# A nanobody against an ArnR1-like winged helix domain

The target is an ArnR1-like winged helix-turn-helix domain-containing protein from a Candidatus Woesearchaeota archaeon, possibly just one domain of that protein.

Target sequence: MKEAFKATILEFLLKKNCIGGAHTPLDRVKSCIELHSKQDKKEFEQALDELVKENWVISASKRTGKGTDTHLSLNPRTLNQISEYLRTH

The site takes in the target's helical stretch from Ala4 to Lys16, the helical residues Arg28 and Ser31 to Ile33, and the loop from Glu34 to His36. The binder is a 119-residue nanobody, numbered sequentially along its chain rather than by an antibody scheme.

Starting design: QVQLVESGGGLVQAGGSLRLSCGASGTMEDIDNMGWYRQASGKQRELVASIFFLSIPLYADSVKGRFTISRDNAKNTVYLQMNSLKPEDTAVYYCKAVDDTTEDVDRYWGQGTQVTVSS

Predicted structure:
């Protein structure tokens, strides 16, 4: 299940062209995937943590007018590894 | 806007199979997530299976190994192959599509199709 969430996050960011300085709110990603159970939410967070630790996904806190929001983008230096991962998963 | 058209529901004996189809129509270019939910009488609607674009599908634990979701992106159509059906699978099955636009995340539901599994 965690590997399915890793693939889904990567595919979302690729499909939406969120690479490098082009990023999207984490809440937007969660809304599109539609996590329902506490277990799925936990596995999603673990998958995201792995992608950030592997330096495939850039996670940054952005100050908005209403608070702080997490944004995600793909690391352009790792696109080949990401593409290979998606081919096998 | 998007309209979802479901088909394939019906009455089947336990152990049998059904294949549900859901086609999306309208002005959508890409639908991000498509899936199937079900609602048994007196229960809350629950996820059965979903598939984001070309990613590995997500399944509820109760249907893993018995149900298979697949997607034809060229037709904006999602399928649910239901094998080894049990009476507990009896429910109204709803198709859902999620479209992430530049402004918002739009969600669309089908009308539902009844699946009844008799023992």
């Amino acid at each position: 299940m965690k590997e399915a969430f890793k693939a889904t996050i990567l595919e979302f960011l690729l499909k939406k062209n969120c690479i490098g300085g082009a990023h999207t709110p984490l809440d937007r990603v969660k809304s599109c995937i539609e996590l329902h159970s506490k277990q799925d939410k936990k596995e999603f967070e673990q998958a995201l943590d792995e992608l950030v630790k592997e330096n495939w996904v850039i996670s940054a806190s952005k100050r908005t007018g209403k608070g702080t929001d997490t944004h995600l983008s793909l690391n352009p230096r790792t696109l080949n590894q990401i593409s290979e991962y998606l081919r096998t998963h | 806007q998007v309209q979802l058209v479901e088909s394939g529901g019906g009455l089947v004996q336990a152990g049998g199979s059904l294949r549900l189809s859901c086609g999306a129509s309208g002005t959508m270019e890409d639908i991000d997530n498509m899936g199937w939910y079900r609602q048994a009488s007196g229960k809350q609607r629950e996820l059965v299976a979903s598939i984001f674009f070309l990613s590995i599908p997500l399944y509820a634990d109760s249907v893993k190994g018995r149900f298979t979701i697949s997607r034809d992106n060229a037709k904006n159509t999602v399928y649910l192959q239901m094998n080894s059906l049990k009476p507990e699978d009896t429910a109204v099955y709803y198709c859902k599509a999620v479209d992430d636009t530049t402004e918002d995340v739009d969600r669309y539901w089908g009308q539902g199709t009844q699946v009844t599994v008799s023992s």

All structures and binding effects here, however plausible, are computed rather than measured. Each step makes replacements in the parent, the best design so far, and is compared with it.

## CDR2 and the neighbouring loops

Step 1. Applied to the parent, Ile31→Gln/Leu54→Arg is predicted to be about binding-neutral. Old and new side chains alike only graze the target, at Lys15 from CDR1 position 31 and at Glu11 from CDR2 position 54. The arginine also brushes target His89 but forms no salt bridge. The parent stays.

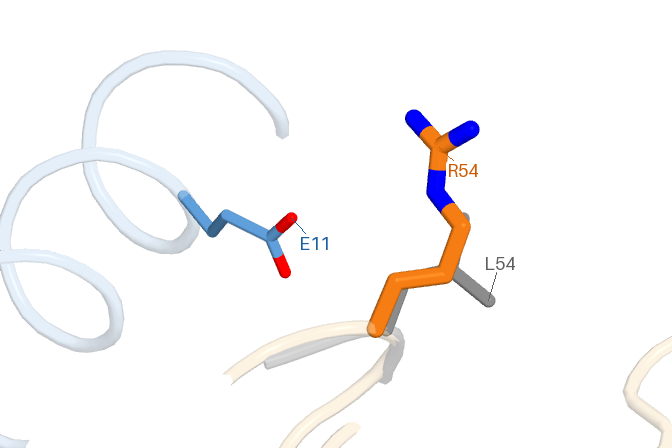
Leu54→Arg beside target Glu11, with the old side chain gray, the new one orange and target residues blue. The close-ups each come from a single predicted structure, whose polar contacts are dashed; the text follows the consensus of the predictions, so the two can differ.

Step 2. Ser55→Arg/Asp104→Gly raises predicted affinity and is carried forward. Where serine hardly reaches the target, Arg55 forms a salt bridge with Glu11 and hydrogen bonds to the backbone of target Leu86 and His89. These plausibly outweigh the backbone hydrogen bond to target Arg28 lost at CDR3 position 104, though neither replacement is tested alone.

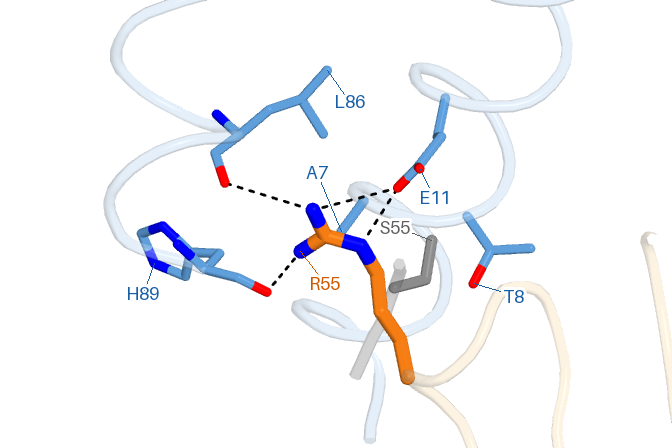
Ser55→Arg with target Ala7, Thr8, Glu11, Leu86 and His89.

Step 3. The predicted change in binding for Asn33→Arg is a large decrease, and the parent stays. In CDR1, Asn33 hydrogen bonds to the backbone of target Cys32 and Ile33. With arginine, no reliable bound arrangement emerges, so a poor fit of the longer side chain is only an inference.

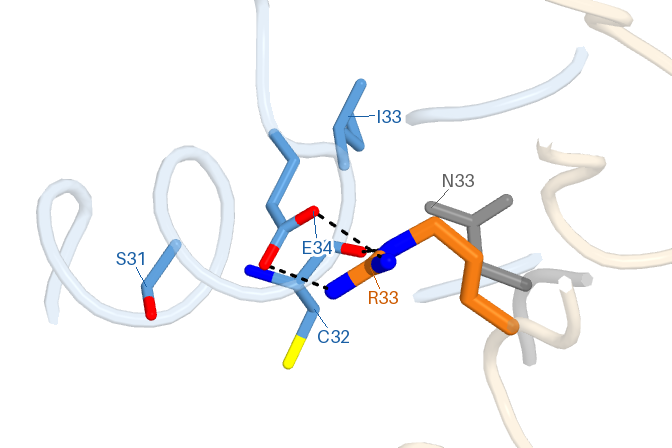
Asn33→Arg with target Ser31, Cys32, Ile33 and Glu34.

Step 4. Swapping in Ile56→Leu gives a stronger predicted binder, which becomes the parent. Leucine keeps isoleucine's packing against target Ala4 and Thr8 and adds Phe5. Moving the branch one carbon outward seems to suit this largely nonpolar helix face.

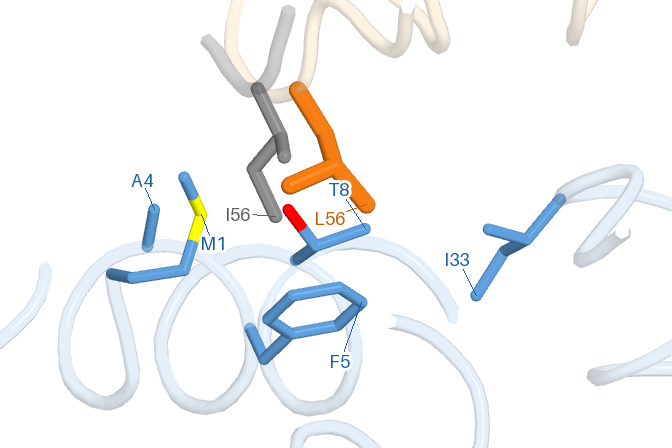
Ile56→Leu with target Ala4, Phe5 and Thr8.

Step 5. Applied to the parent, Phe53→Met/Val98→Ile favors binding in the prediction, and both are kept. Phe53 lies against target Glu11 and Lys15; flexible methionine also reaches Thr8 and Phe12. In CDR3, Ile98 touches target Cys32 and Glu34 just as valine does. The contacts point toward methionine without isolating its effect.

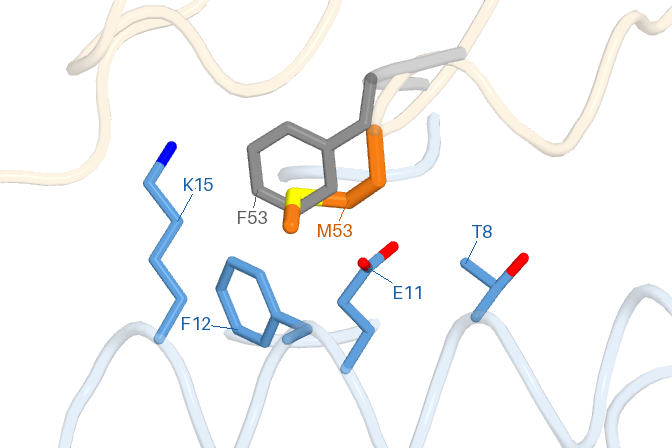
Phe53→Met with target Thr8, Glu11, Phe12 and Lys15.

## CDR3, CDR2 and the target's helices

Step 6. Asp100→Ala/Arg107→Pro lowers predicted affinity and is dropped. Alanine still touches target Phe12 and Cys32 but cannot make aspartate's salt bridges to Lys16 and Arg28. Proline loses arginine's salt bridge to target Glu34 and hydrogen bond to the Ser31 backbone. Either CDR3 loss could be responsible.

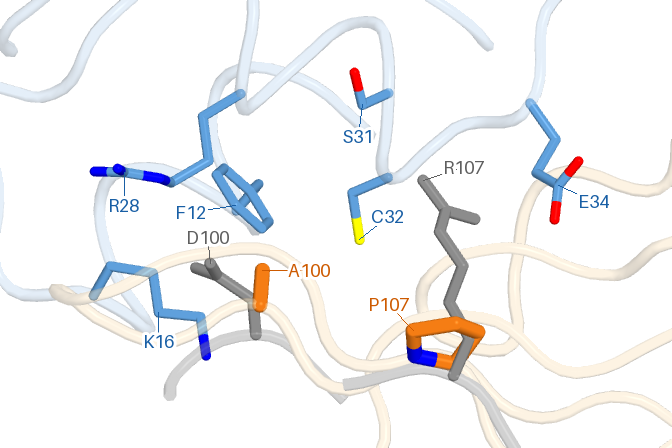
Asp100→Ala/Arg107→Pro with target Lys16, Arg28, Ser31 and Glu34.

Step 7. The computed change in binding for Phe52→Arg/Ile98→Val is a large decrease, so the parent stands. Phe52 rests on target Thr8, Phe12, Cys32 and Ile33. Arginine keeps only Ile33 of these, turning toward Glu34 and a salt bridge with Asp40, while Val98 loses steady contact. A charge may be unwelcome in this nonpolar patch, even with a partner nearby.

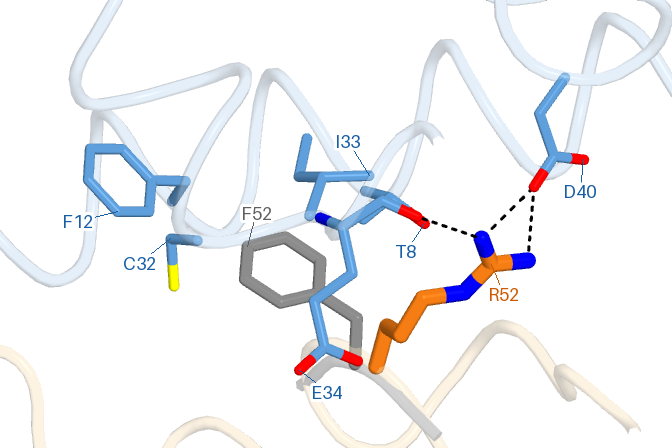
Phe52→Arg with target Thr8, Phe12, Ile33, Glu34 and Asp40.

Step 8. Swapping in Asp100→Pro/Thr101→Trp leaves a weaker predicted binder, which is set aside. Proline gives up the salt bridges to target Lys16 and Arg28. Tryptophan trades threonine's backbone hydrogen bond to Arg28 for packing on target Phe12, Lys16, Thr24 and Arg28. That apparently fails to compensate, and binder Val105 and Arg107 also lose contacts.

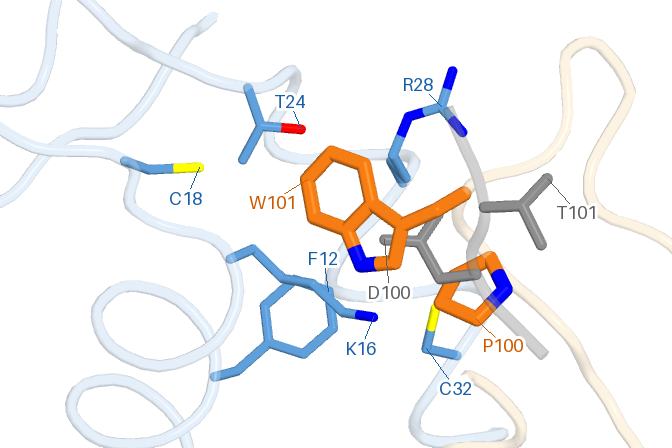
Asp100→Pro/Thr101→Trp with target Phe12, Lys16, Thr24 and Arg28.

Step 9. Applied to the parent, Arg55→Tyr/Val105→Ser is predicted to disfavor binding strongly and is not kept. Tyrosine merely leans on target Glu11, without arginine's salt bridge or hydrogen bond to the His89 backbone. Small, polar serine loses valine's packing on target Arg28 and Cys32. Both losses may contribute.

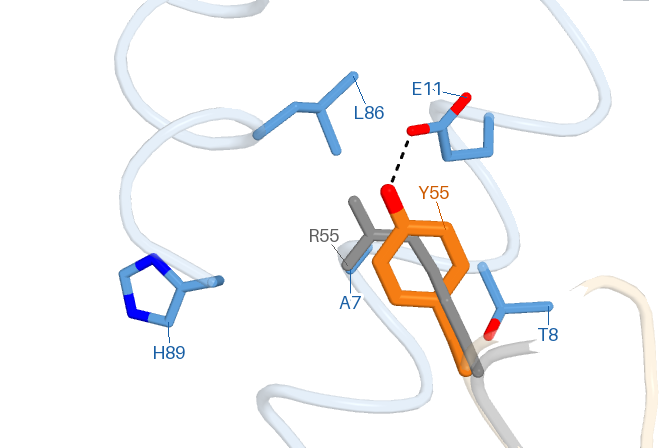
Arg55→Tyr with target Ala7, Thr8, Glu11 and His89.

Step 10. Leu56→Phe/Gly104→Pro sharply lowers predicted affinity and is discarded. The aromatic ring retains target Ala4 and Thr8 but exchanges Phe5 for Ala7. Proline loses glycine's faint touch on target Arg28. These small shifts hardly explain the drop; proline may restrict the shape of CDR3.

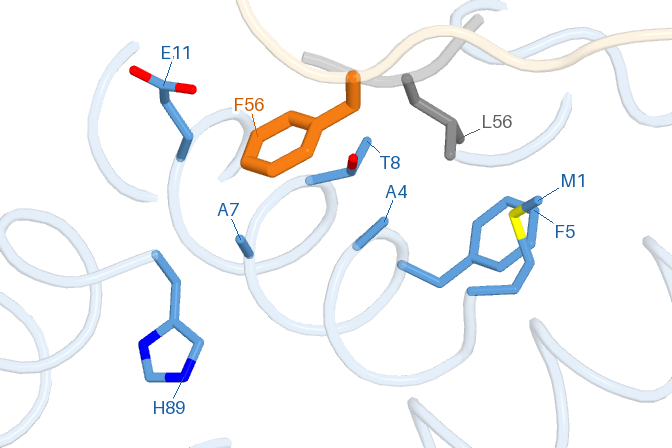
Leu56→Phe with target Ala4, Phe5, Ala7 and Thr8.

## Around target Cys32 and Glu34

Step 11. The predicted change in binding for Lys96→Asn/Arg107→Asn is a decrease, so the parent remains. Both original CDR3 residues form salt bridges with target Glu34. The short, neutral asparagines form none, and the hydrogen bond to the target's Ser31 backbone also goes. Glu34 probably needs a positive partner.

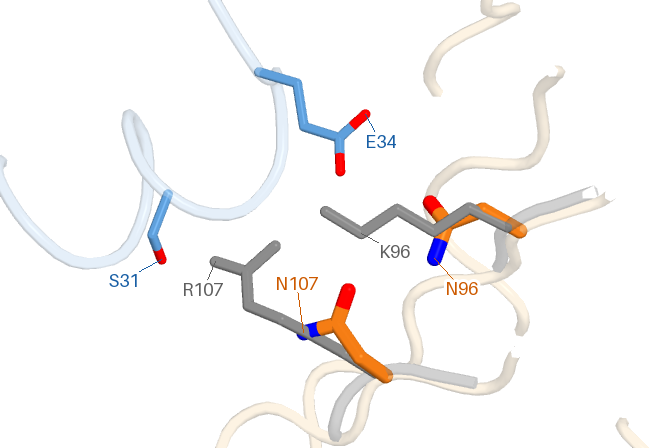
Lys96→Asn/Arg107→Asn with target Ser31 and Glu34.

Step 12. Swapping in Asn33→Leu yields a weaker predicted binder, which is dropped. Leucine is similar in size and packs against target Ile33, but its side chain cannot hydrogen bond to the target backbone. Together with step 3, this suggests that the position needs a compact polar group.

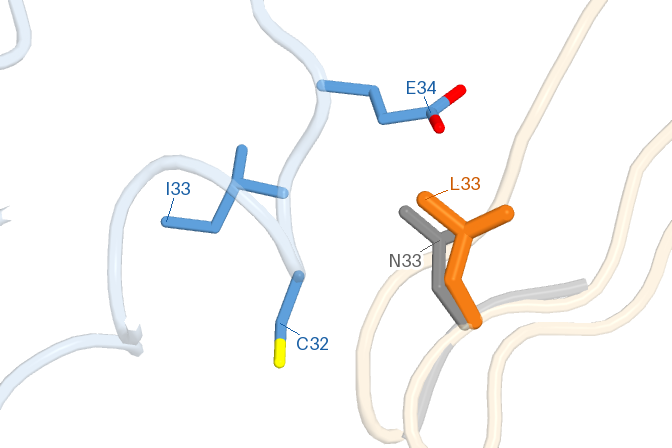
Asn33→Leu with target Cys32, Ile33 and Glu34.

Step 13. Applied to the parent, Phe52→Ile/Asp100→Trp is roughly binding-neutral in the prediction, and the parent stays. Ile52 keeps target Thr8 and Ile33 but loses Phe12 and Cys32. Trp100 lacks aspartate's salt bridges, yet retains its packing and extends to target Cys18 and Thr24. Broad surface contact may substitute for charge here.

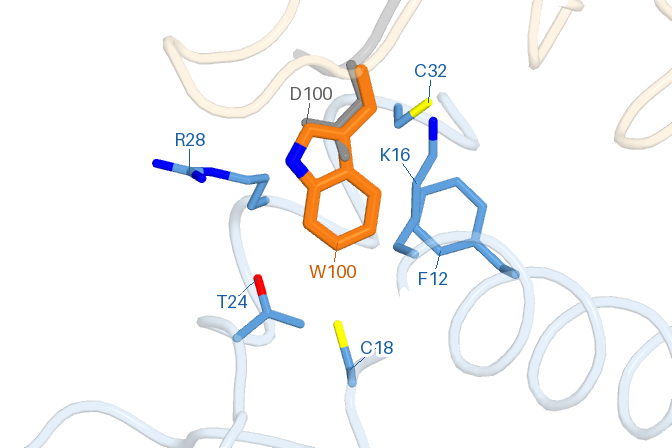
Asp100→Trp with target Phe12, Lys16, Cys18, Thr24, Arg28 and Cys32.

Step 14. Phe52→Ile/Leu58→Ile raises predicted affinity, giving a new parent. Ile52 now packs only against target Ile33, while Ile58 settles on target Met1 and Phe5 in place of leucine's glancing contacts. Binder Asp30 also gains salt bridges to target Lys15 and Lys16, so the benefit may come from a wider repositioning.

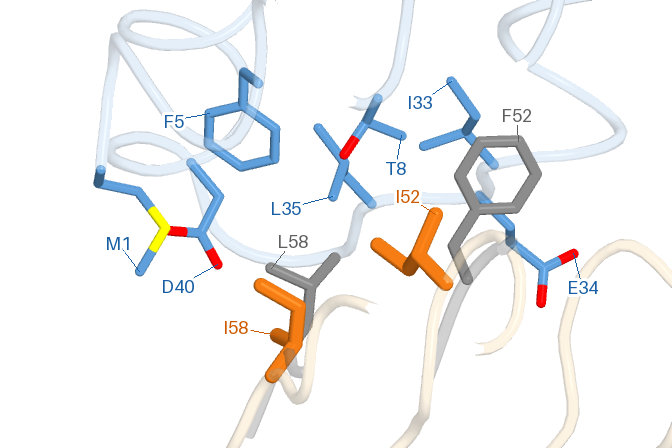
Phe52→Ile/Leu58→Ile with target Met1, Phe5, Thr8 and Ile33.

## CDR1 and the target's lysine pair

Step 15. The computed change in binding for Asp32→Asn/Gly104→Arg is a decrease, and neither is kept. Asparagine preserves packing on target Phe12 and Cys32 but loses the salt bridge to Lys16. Arg104, like glycine, only skims target Arg28, though it brings a like charge nearby. The cause remains unresolved.

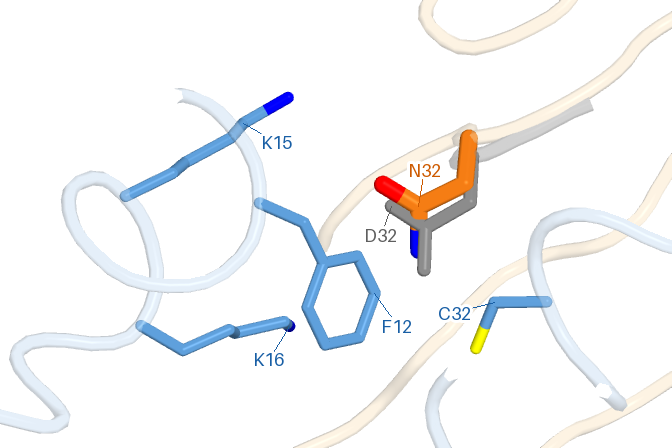
Asp32→Asn with target Phe12, Lys16 and Cys32.

Step 16. Swapping in Glu29→Phe/Asp32→Thr makes a stronger predicted binder, and both carry forward. Position 29 has no lasting target contact before or after. Threonine gives up target Phe12 and the Lys16 salt bridge, but packs on Cys32 and hydrogen bonds to its backbone. That salt bridge therefore looks dispensable, and its loss may not explain step 15.

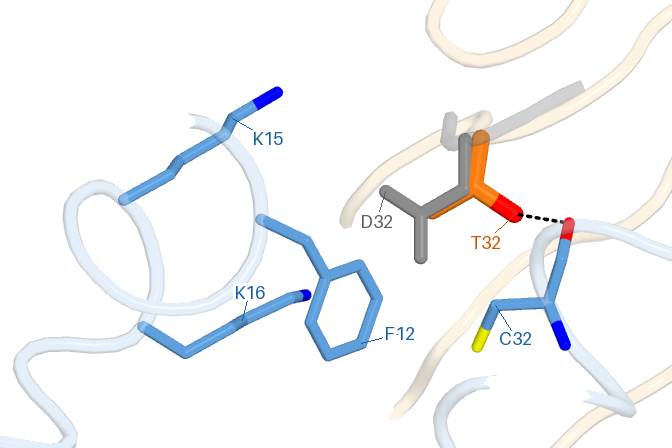
Asp32→Thr with target Phe12, Lys16 and Cys32.

Step 17. Applied to the parent, Ile31→Phe/Thr32→Glu is predicted to be about binding-neutral, so the parent stays. Phe31 just brushes target Lys15, where isoleucine has no steady contact. Glutamate leaves target Cys32 for Phe12 and salt bridges with Lys15 and Lys16. Binder Asp30 loses its own bridge to Lys16, suggesting an exchange of partners with little net gain.

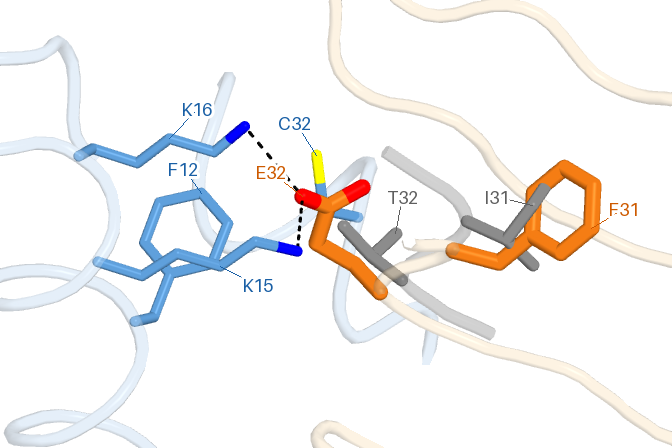
Ile31→Phe/Thr32→Glu with target Phe12, Lys15, Lys16 and Cys32.

Step 18. Thr32→Ile/Thr102→Pro raises predicted affinity and is adopted. Isoleucine gives up threonine's hydrogen bond but packs against both target Phe12 and Cys32, a good match for a nonpolar side chain. Binder Asn33 regains its hydrogen bond to the target's Cys32 backbone. Pro102 makes only a faint new contact with target Arg28, though it could help by stiffening CDR3.

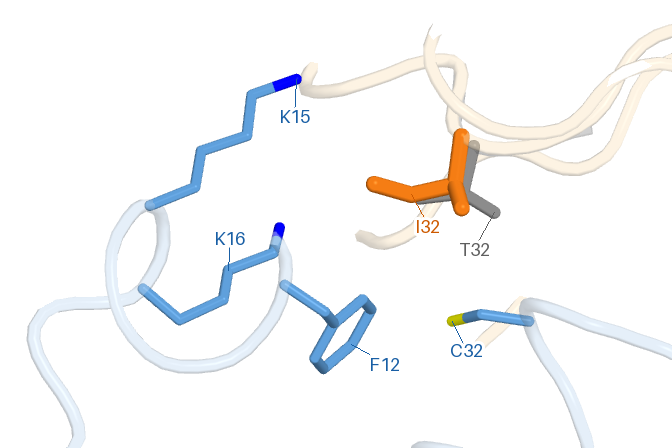
Thr32→Ile with target Phe12 and Cys32.

Step 19. The predicted change in binding for Asp30→His/Pro102→Tyr is a decrease, and the parent stays. Histidine still lies against target Lys15 but loses aspartate's salt bridges to Lys15 and Lys16. Tyrosine, like proline, scarcely meets target Arg28. The lost charge is the more visible explanation, though it is not isolated.

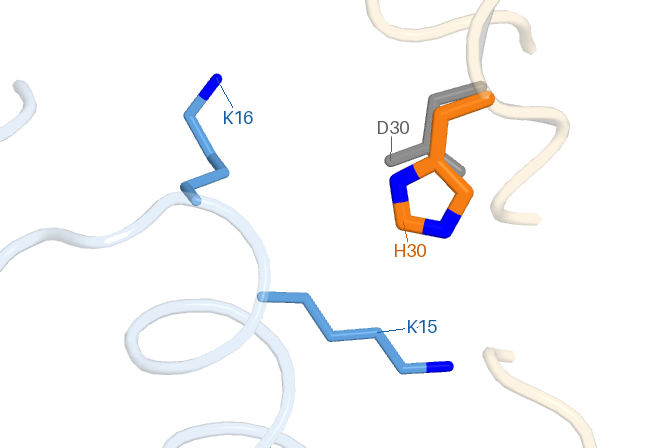
Asp30→His with target Lys15 and Lys16.

## The whole interface

The best design is the one from step 18, predicted to bind far better than the start, with a confidently modelled interface. It carries Glu29→Phe/Asp32→Ile/Phe52→Ile/Phe53→Met/Ser55→Arg/Ile56→Leu/Leu58→Ile/Val98→Ile/Thr102→Pro/Asp104→Gly.

Final design: QVQLVESGGGLVQAGGSLRLSCGASGTMFDIINMGWYRQASGKQRELVASIIMLRLPIYADSVKGRFTISRDNAKNTVYLQMNSLKPEDTAVYYCKAIDDTPEGVDRYWGQGTQVTVSS

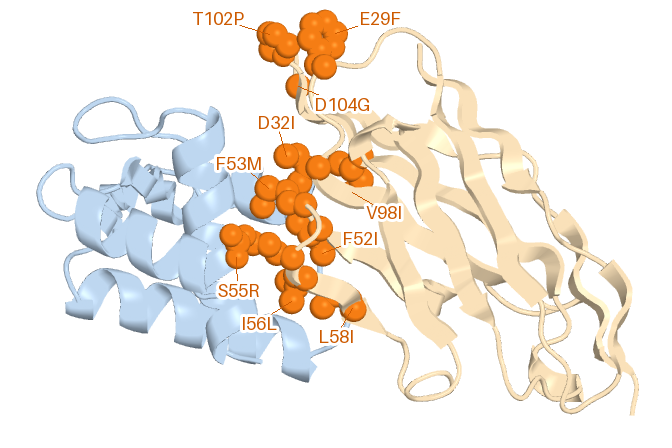
The final complex, with the target pale blue, the binder pale orange and side chains that differ from the start as orange spheres.

The predictions favor aliphatic side chains and methionine over the target's nonpolar surface: binder Ile32, Ile52, Met53, Leu56 and Val105 together cover target Ala4, Phe5, Thr8, Phe12, Cys32 and Ile33. They also favor binder Asn33 for hydrogen bonding to the target backbone. Framework Tyr37 and Leu47 contact target His36, but are never varied.

Around this patch, the predictions favor complementary charges: binder Arg55 for target Glu11, Lys96 and Arg107 for target Glu34, Asp30 for target Lys15 and Lys16, and Asp100 for target Lys16 and Arg28. Tryptophan may be tolerated at position 100.

The clearest replacements to avoid are arginine and leucine at binder position 33, each tested alone. Evidence from paired replacements also argues against arginine at 52, alanine or proline at 100, proline or arginine at 104, and removing the charges at 30, 55, 96 and 107.